Review of minibinder variants against an arthropod acylphosphatase

The target was an acylphosphatase from Arthropoda, with the sequence: MTSCIQAPQQRAGGPVLVHVEFEVFGGVQGVHFSKYCKEMCDRFDLKGWSKPSPYGTVLGVIEGEKGNVDEMAMWLQHQGSPGSRIEHCELRNWQIVDKCDYRRFNVRF

The starting minibinder was: MKEVKKLIKKNKKFLRYLEKEFPEEEVRDIKKAVERAVFMAEFFLKHYPEYIKKGKKGRKYAKKNLKFVRKRLKRTLKEQKESLKALVAQ

Folding the sequences together gives this model.
């Protein structure tokens, strides 16, 4: 029996939801980066979008549970898609939100 | 690659231990952290052939990422076992 561990009022409320905007620098265009982003985001239940910029970067937004956002941010910073060469990933406008603005993750052009 | 697969198995064994020995609510965050690391590693392994077929530079980059994934699996297991110890101690 684990009487002191199972009390319902000890649970945190719902998950912490985060919004963050990203820009990935390096050899990241022409390597299906957004396709892999969508696969990752769909599996982590992350909402938002990605698109190639005119400047050779990949831009986007991710929203969802903080732990999942953090994990996706690590992928954007360190791994990326096959064939990519990530030099740097900027994260901007980090904020906790009450709900996501997007219903799904969309690849834009 | 053998070491990453071994670490995935160790993390999955820890997940089964948590599921067996503790109520879901007590270890939910610990489980989620381990599950994220396992998923990221399995995702990389699934796509590993695509990394290495990009030639010499692709193989070098894939090797770097393999090391990163290995380190993350190790760190996750260590950190979440420490989190469990802290949870049990209270």
């Amino acid at each position: 029996m684990t009487s002191c561990i199972q009390a319902p009022q000890q649970r945190a409320g719902g998950p912490v939801l985060v919004h963050v905007e990203f820009e990935v620098f390096g050899g990241v265009q022409g390597v299906h980066f957004s396709k892999y982003c969508k696969e990752m985001c769909d599996r982590f239940d992350l909402k938002g979008w990605s698109k190639p910029s005119p400047y050779g970067t990949v831009l986007g937004v991710i929203e969802g549970e903080k732990g999942n956002v953090d994990e996706m941010a690590m992928w954007l910073q360190h791994q990326g898609s096959p064939g990519s060469r990530i030099e740097h990933c900027e994260l901007r406008n980090w904020q906790i939100v009450d709900k996501c603005d997007y219903r799904r993750f969309n690849v834009r052009f | 690659m053998k070491e990453v697969k071994k670490l995935i198995k160790k993390n999955k064994k820890f997940l089964r231990y948590l599921e067996k020995e503790f109520p879901e609510e007590e270890v939910r965050d610990i489980k989620k952290a381990v599950e994220r690391a396992v998923f990221m590693a399995e995702f990389f392994l699934k796509h590993y052939p695509e990394y290495i077929k990009k030639g010499k530079k692709g193989r070098k980059y894939a090797k770097k990422n393999l090391k990163f994934v290995r380190k993350r699996l190790k760190r996750t297991l260590k950190e979440q076992k420490e989190s469990l110890k802290a949870l049990v101690a209270q």

All structures and binding effects here were computed, and would need confirming by experiment.

The first design carried K46N in helix 2. Of the two, the starting sequence and this variant, neither was predicted to be the better binder. Binder K46 had formed a salt bridge with target E39, while the shorter, neutral asparagine made no lasting contact. New contacts elsewhere, including a salt bridge from binder D29 to target R11, may have compensated. The start remained the parent sequence.

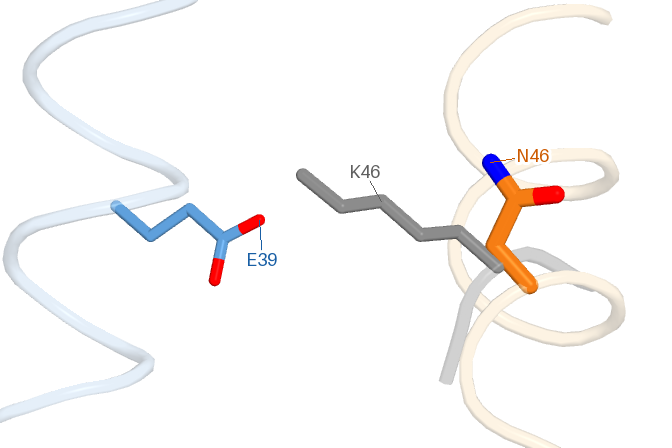
K46N beside target E39, with the old side chain in gray, the new one in orange and the target in blue. Throughout, dashed lines are the polar contacts of just the one model drawn; the text counts only contacts that most of the models share.

Relative to the parent sequence, E25Y in helix 2 made the predicted interaction neither stronger nor weaker. Neither glutamate nor tyrosine held a contact with the target, so the ring apparently found no surface to settle against. The mutation was not kept.

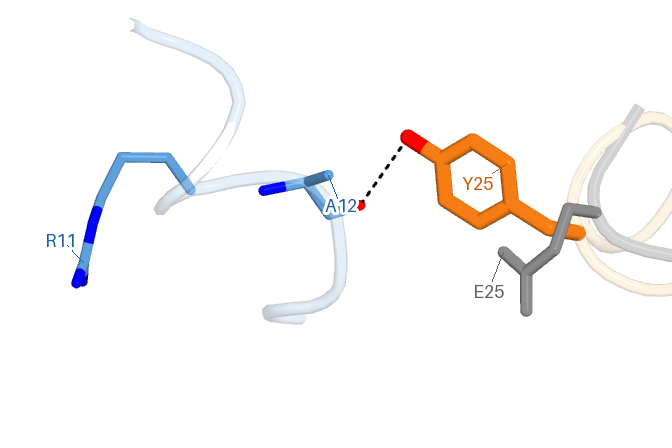
E25Y with target R11 and A12.

When R28Q, also in helix 2, was modeled, the complex was essentially unaffected. Neither side chain engaged the target consistently, which probably explains why the positive charge was dispensable. The parent sequence kept R28.

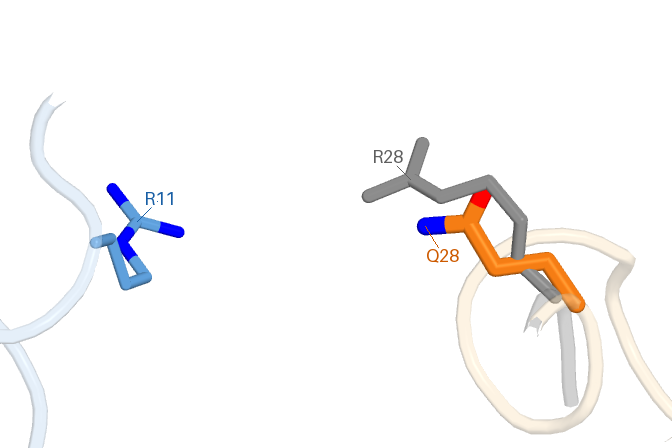
R28Q with target R11.

Between the parent sequence and the F68Y variant in helix 3, the predictions favored neither. Binder F68 had rested against target M74, H78 and Q79. Tyrosine kept H78 and Q79 but lost M74, suggesting that the shared aromatic ring did most of the work and the hydroxyl added little. F68 stayed.

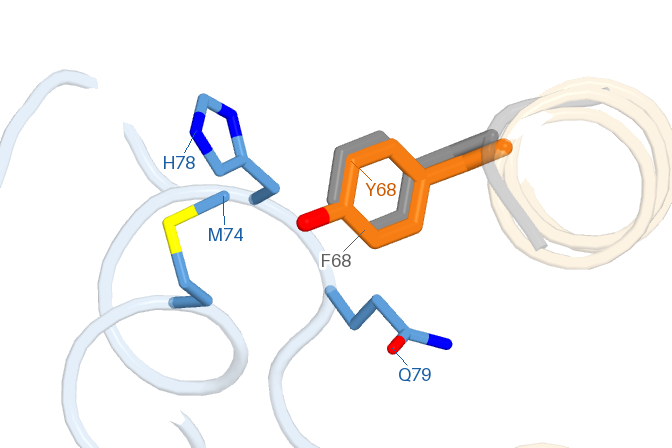
F68Y with target M74, H78 and Q79.

Compared with the parent sequence, E25K left predicted binding about the same and was set aside. Lysine found no regular partner on the target, so even a charge reversal seemed to matter little here.

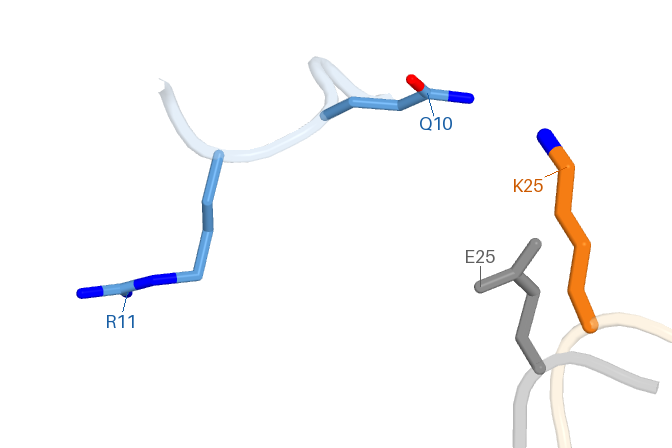
E25K with target Q10 and R11.

Modeling E25Q left the stability of the complex much as it was, and the parent sequence stood. The neutral amide made no persistent contact either, consistent with binder position 25 lying outside the working interface.

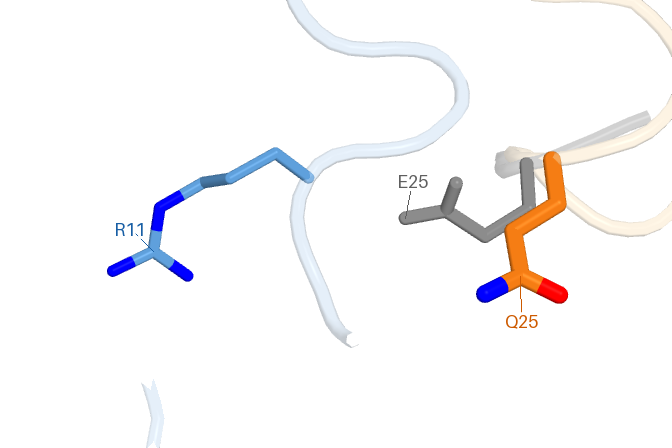
E25Q with target R11.

Of the parent sequence and the E26D variant, neither was expected to bind better. This helix 2 mutation kept the negative charge on a shorter side chain, and neither acid had a steady hold on the target. It was not adopted.

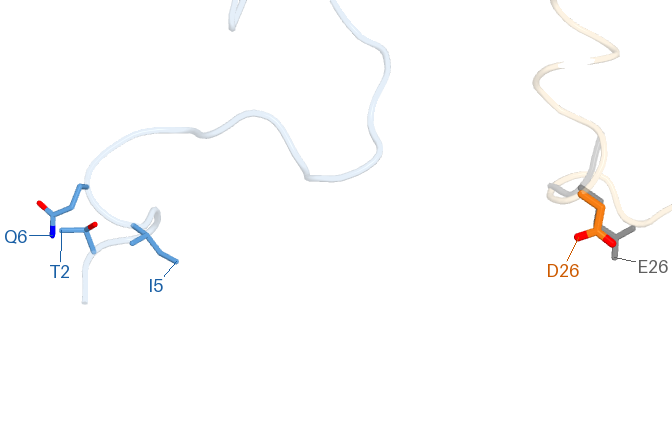
E26D with target T2, I5 and Q6.

Against the parent sequence, R28K neither strengthened nor weakened the computed interaction, and was dropped. Like arginine and glutamine before it, lysine formed no lasting target contact.

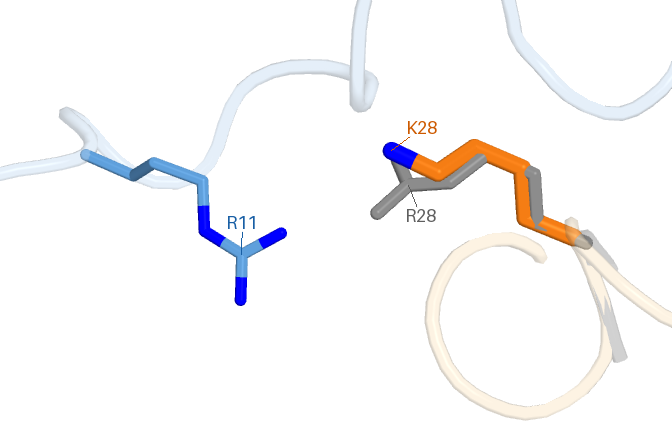
R28K with target R11.

When R72H in helix 3 was modeled, the complex was stabilized. Binder R72 had formed a salt bridge with target E71 and leaned on M74. Histidine hydrogen-bonded to E71 and lay against both residues, so a compact polar ring may fit this spot better than a long, flexible cation.

The surroundings shifted too, and may have contributed. Binder F43, F44 and H47 gained packing against target W75, Q79 and P82, respectively, while binder M40 lost touch with target M40 and F44. The R72H design became the parent sequence.

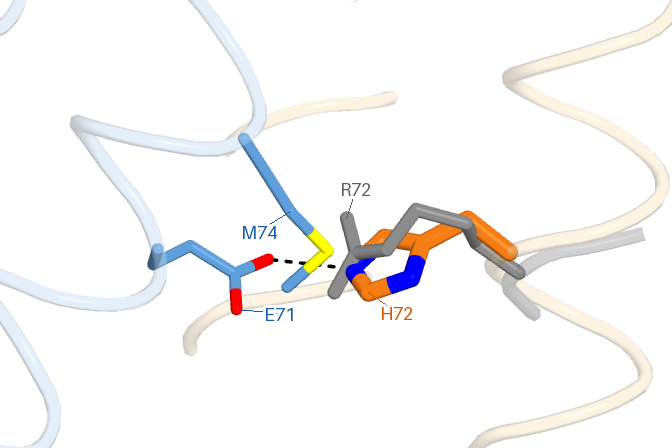
R72H with target E71 and M74.

Between this parent sequence and its H47L variant in helix 2, neither emerged as the better predicted binder. Leucine preserved the histidine's packing against target Y36 and P82 but could not hydrogen-bond to target E39. As with K46N, a polar link to E39 appeared expendable. H47 was retained.

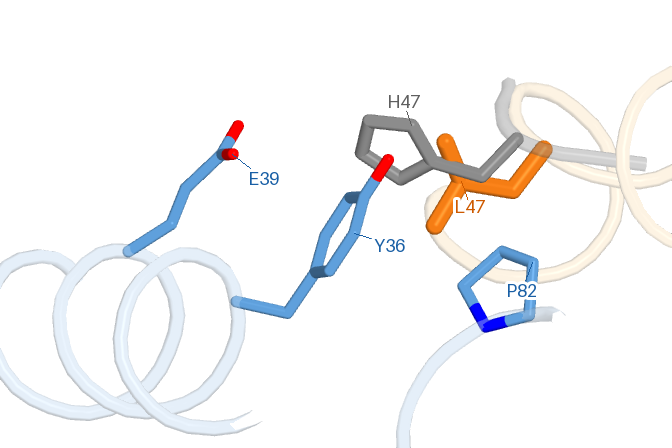
H47L with target Y36, E39 and P82.

Relative to the parent sequence, G58W in helix 3 made little difference to predicted binding. Tryptophan reached target G83, where glycine had made no stable contact. However, binder E50 lost its contact with target P82, and binder Y61 its hydrogen bond to the backbone of target I86. Gains and losses along this loop may have canceled, and G58 stayed.

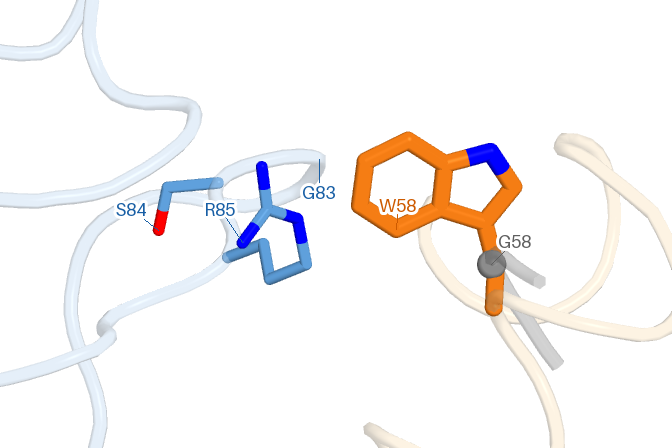
G58W with target G83, S84 and R85.

With V69L in helix 3, the modeled complex became more stable. Valine and leucine both only grazed target Q79, so direct contacts did not explain the gain. Binder M40 newly met target M74, and the larger leucine may have helped indirectly by adjusting how the binder's helices sat together. V69L joined R72H in the parent sequence.

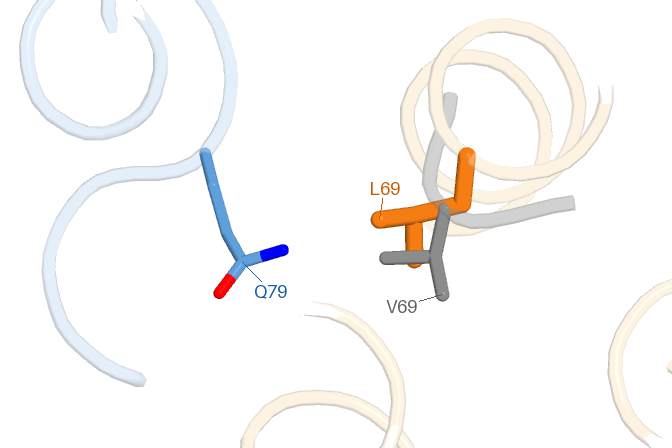
V69L with target Q79.

H47L was then tried on the updated parent sequence, and neither of the pair was predicted to bind better. Histidine had touched target Y36 and P82, whereas leucine kept only Y36. Binder K54 gained a contact with target G83, but packing on target M74, W75 and Q79 thinned. The contacts did not make clear why this cost so little. H47 stayed.

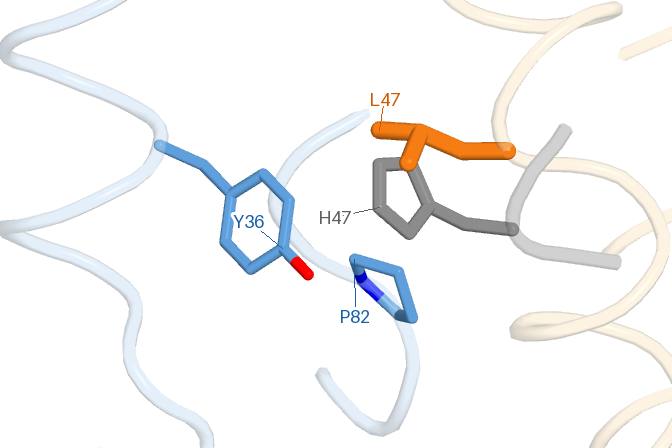
H47L with target Y36 and P82.

Compared with the parent sequence, A37I in helix 2 made the computed interaction neither stronger nor weaker. Isoleucine, like alanine, merely brushed target E71, and the acid presumably offered little to a larger hydrophobic group. The mutation was not kept.

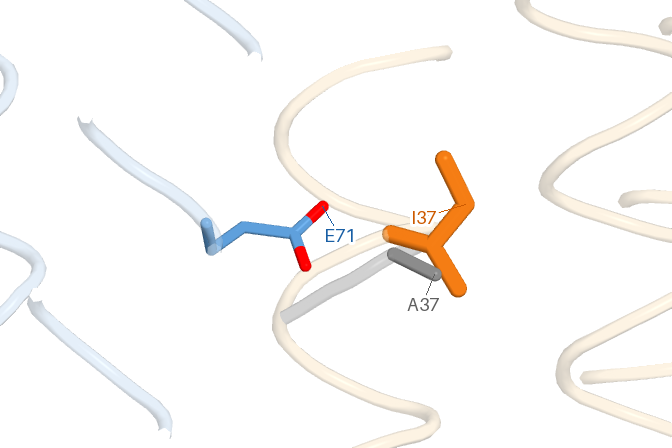
A37I with target E71.

When A37K was modeled, the complex was destabilized. Unlike alanine, lysine lay against target E71 and formed a salt bridge with it. But binder H72 lost its packing against target E71 and M74, and binder Y51 lost target Q79. Since isoleucine had been tolerated, the likely problem was a long, charged side chain competing with H72 for the same partner. A37 was retained.

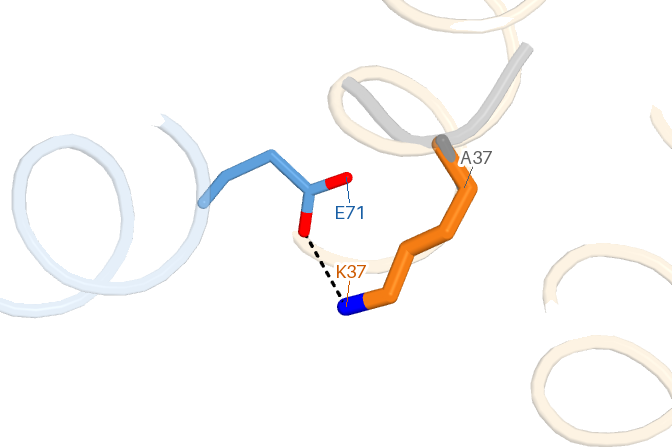
A37K with target E71.

Of the parent sequence and the K54G variant, the better predicted binder was the variant. Binder K54, in the loop between helices 2 and 3, had held no steady target contact, and glycine only skimmed target R85. The backbone of neighboring binder K53, however, gained a hydrogen bond to R85. Glycine's flexibility may have let the loop approach, and removing a positive charge near an arginine may also have helped. K54G was carried forward.

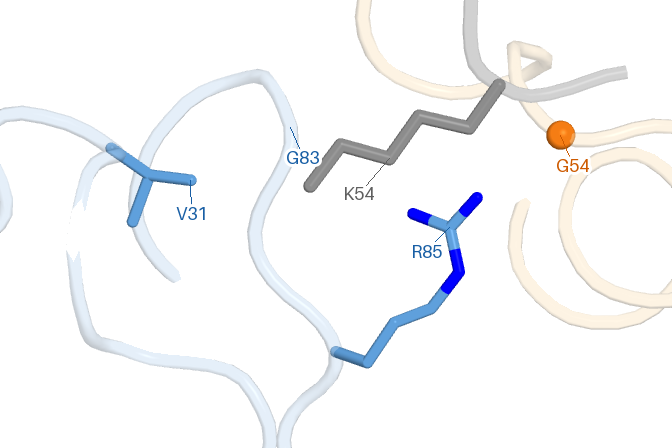
K54G with target V31, G83 and R85.

Relative to that parent sequence, M40F in the binder's helix 2 made the predicted interaction weaker. Phenylalanine kept the methionine's contacts with target E71, M74 and W75 and added Q79, to which binder Y51 also gained a hydrogen bond. The contacts alone did not account for the loss, though a rigid ring may fit this space less comfortably than flexible methionine. The mutation was rejected.

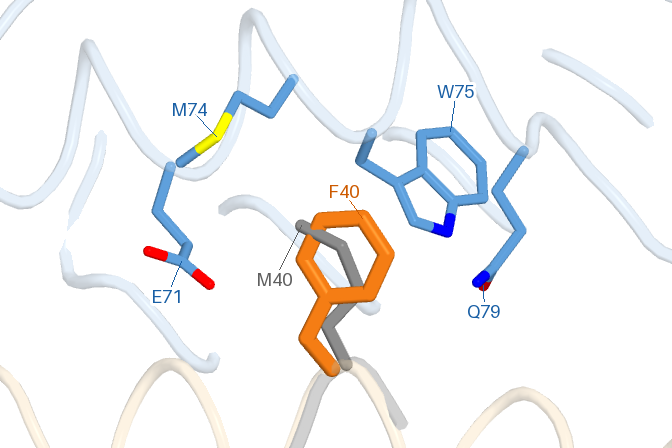
Binder M40F with target E71, M74, W75 and Q79.

Modeling F68H left the complex about as stable as before. Histidine kept the phenylalanine's contact with target H78 but lost target M74, as did binder M40. New hydrogen bonds from binder Y61 and N65 to the target backbone at H78 and Q79 may have made up the difference. F68 remained.

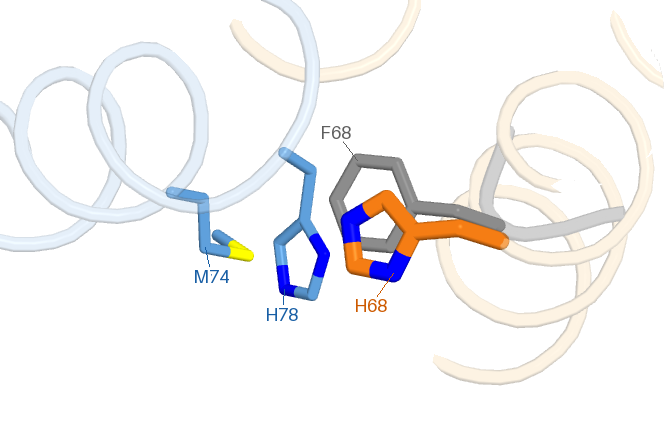
F68H with target M74 and H78.

The best design overall combined R72H, V69L and K54G, and was predicted to bind far better than the start, with a confidently modeled interface. Its sequence was: MKEVKKLIKKNKKFLRYLEKEFPEEEVRDIKKAVERAVFMAEFFLKHYPEYIKGGKKGRKYAKKNLKFLRKHLKRTLKEQKESLKALVAQ

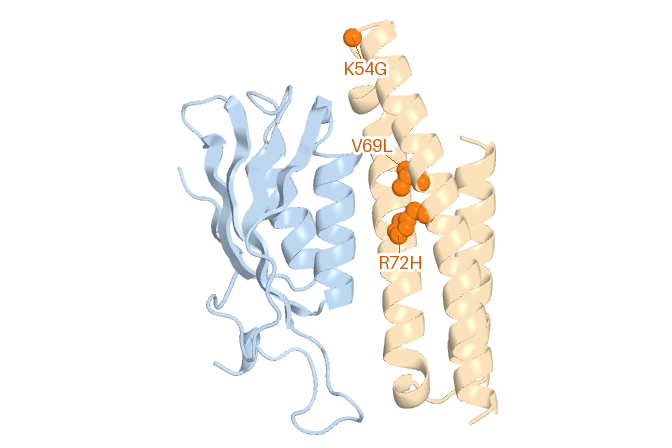
The final complex, with the target in pale blue, the binder in pale orange and the side chains that differ from the start as orange spheres.

Taken together, the predictions favored a binder that laid hydrophobic side chains across the target's helices. Binder F39 covered target M40, R43 and F44, binder M40 met target E71, M74 and W75, and binder F43 lay against target Y36, M40, W75 and P82. At one edge, binder D29 and K32 formed salt bridges with target R11 and E65, and binder R36 hydrogen-bonded to target G67 and N68. At the other, binder Y51, Y61 and N65 hydrogen-bonded to the target backbone between H78 and I86. Of these binder positions only 40 was varied, so support for the rest came from the modeled structure alone.

Among the mutated positions, the predictions preferred methionine at 40, a compact hydrogen-bonding histidine at 72, leucine at 69 and glycine in the loop at 54. Position 68 accepted each aromatic ring tried, and the substitutions at 25, 26, 28, 46, 47 and 58 offered no advantage. The predictions argued against phenylalanine at 40 and lysine at 37, each of which added a target contact yet weakened computed binding.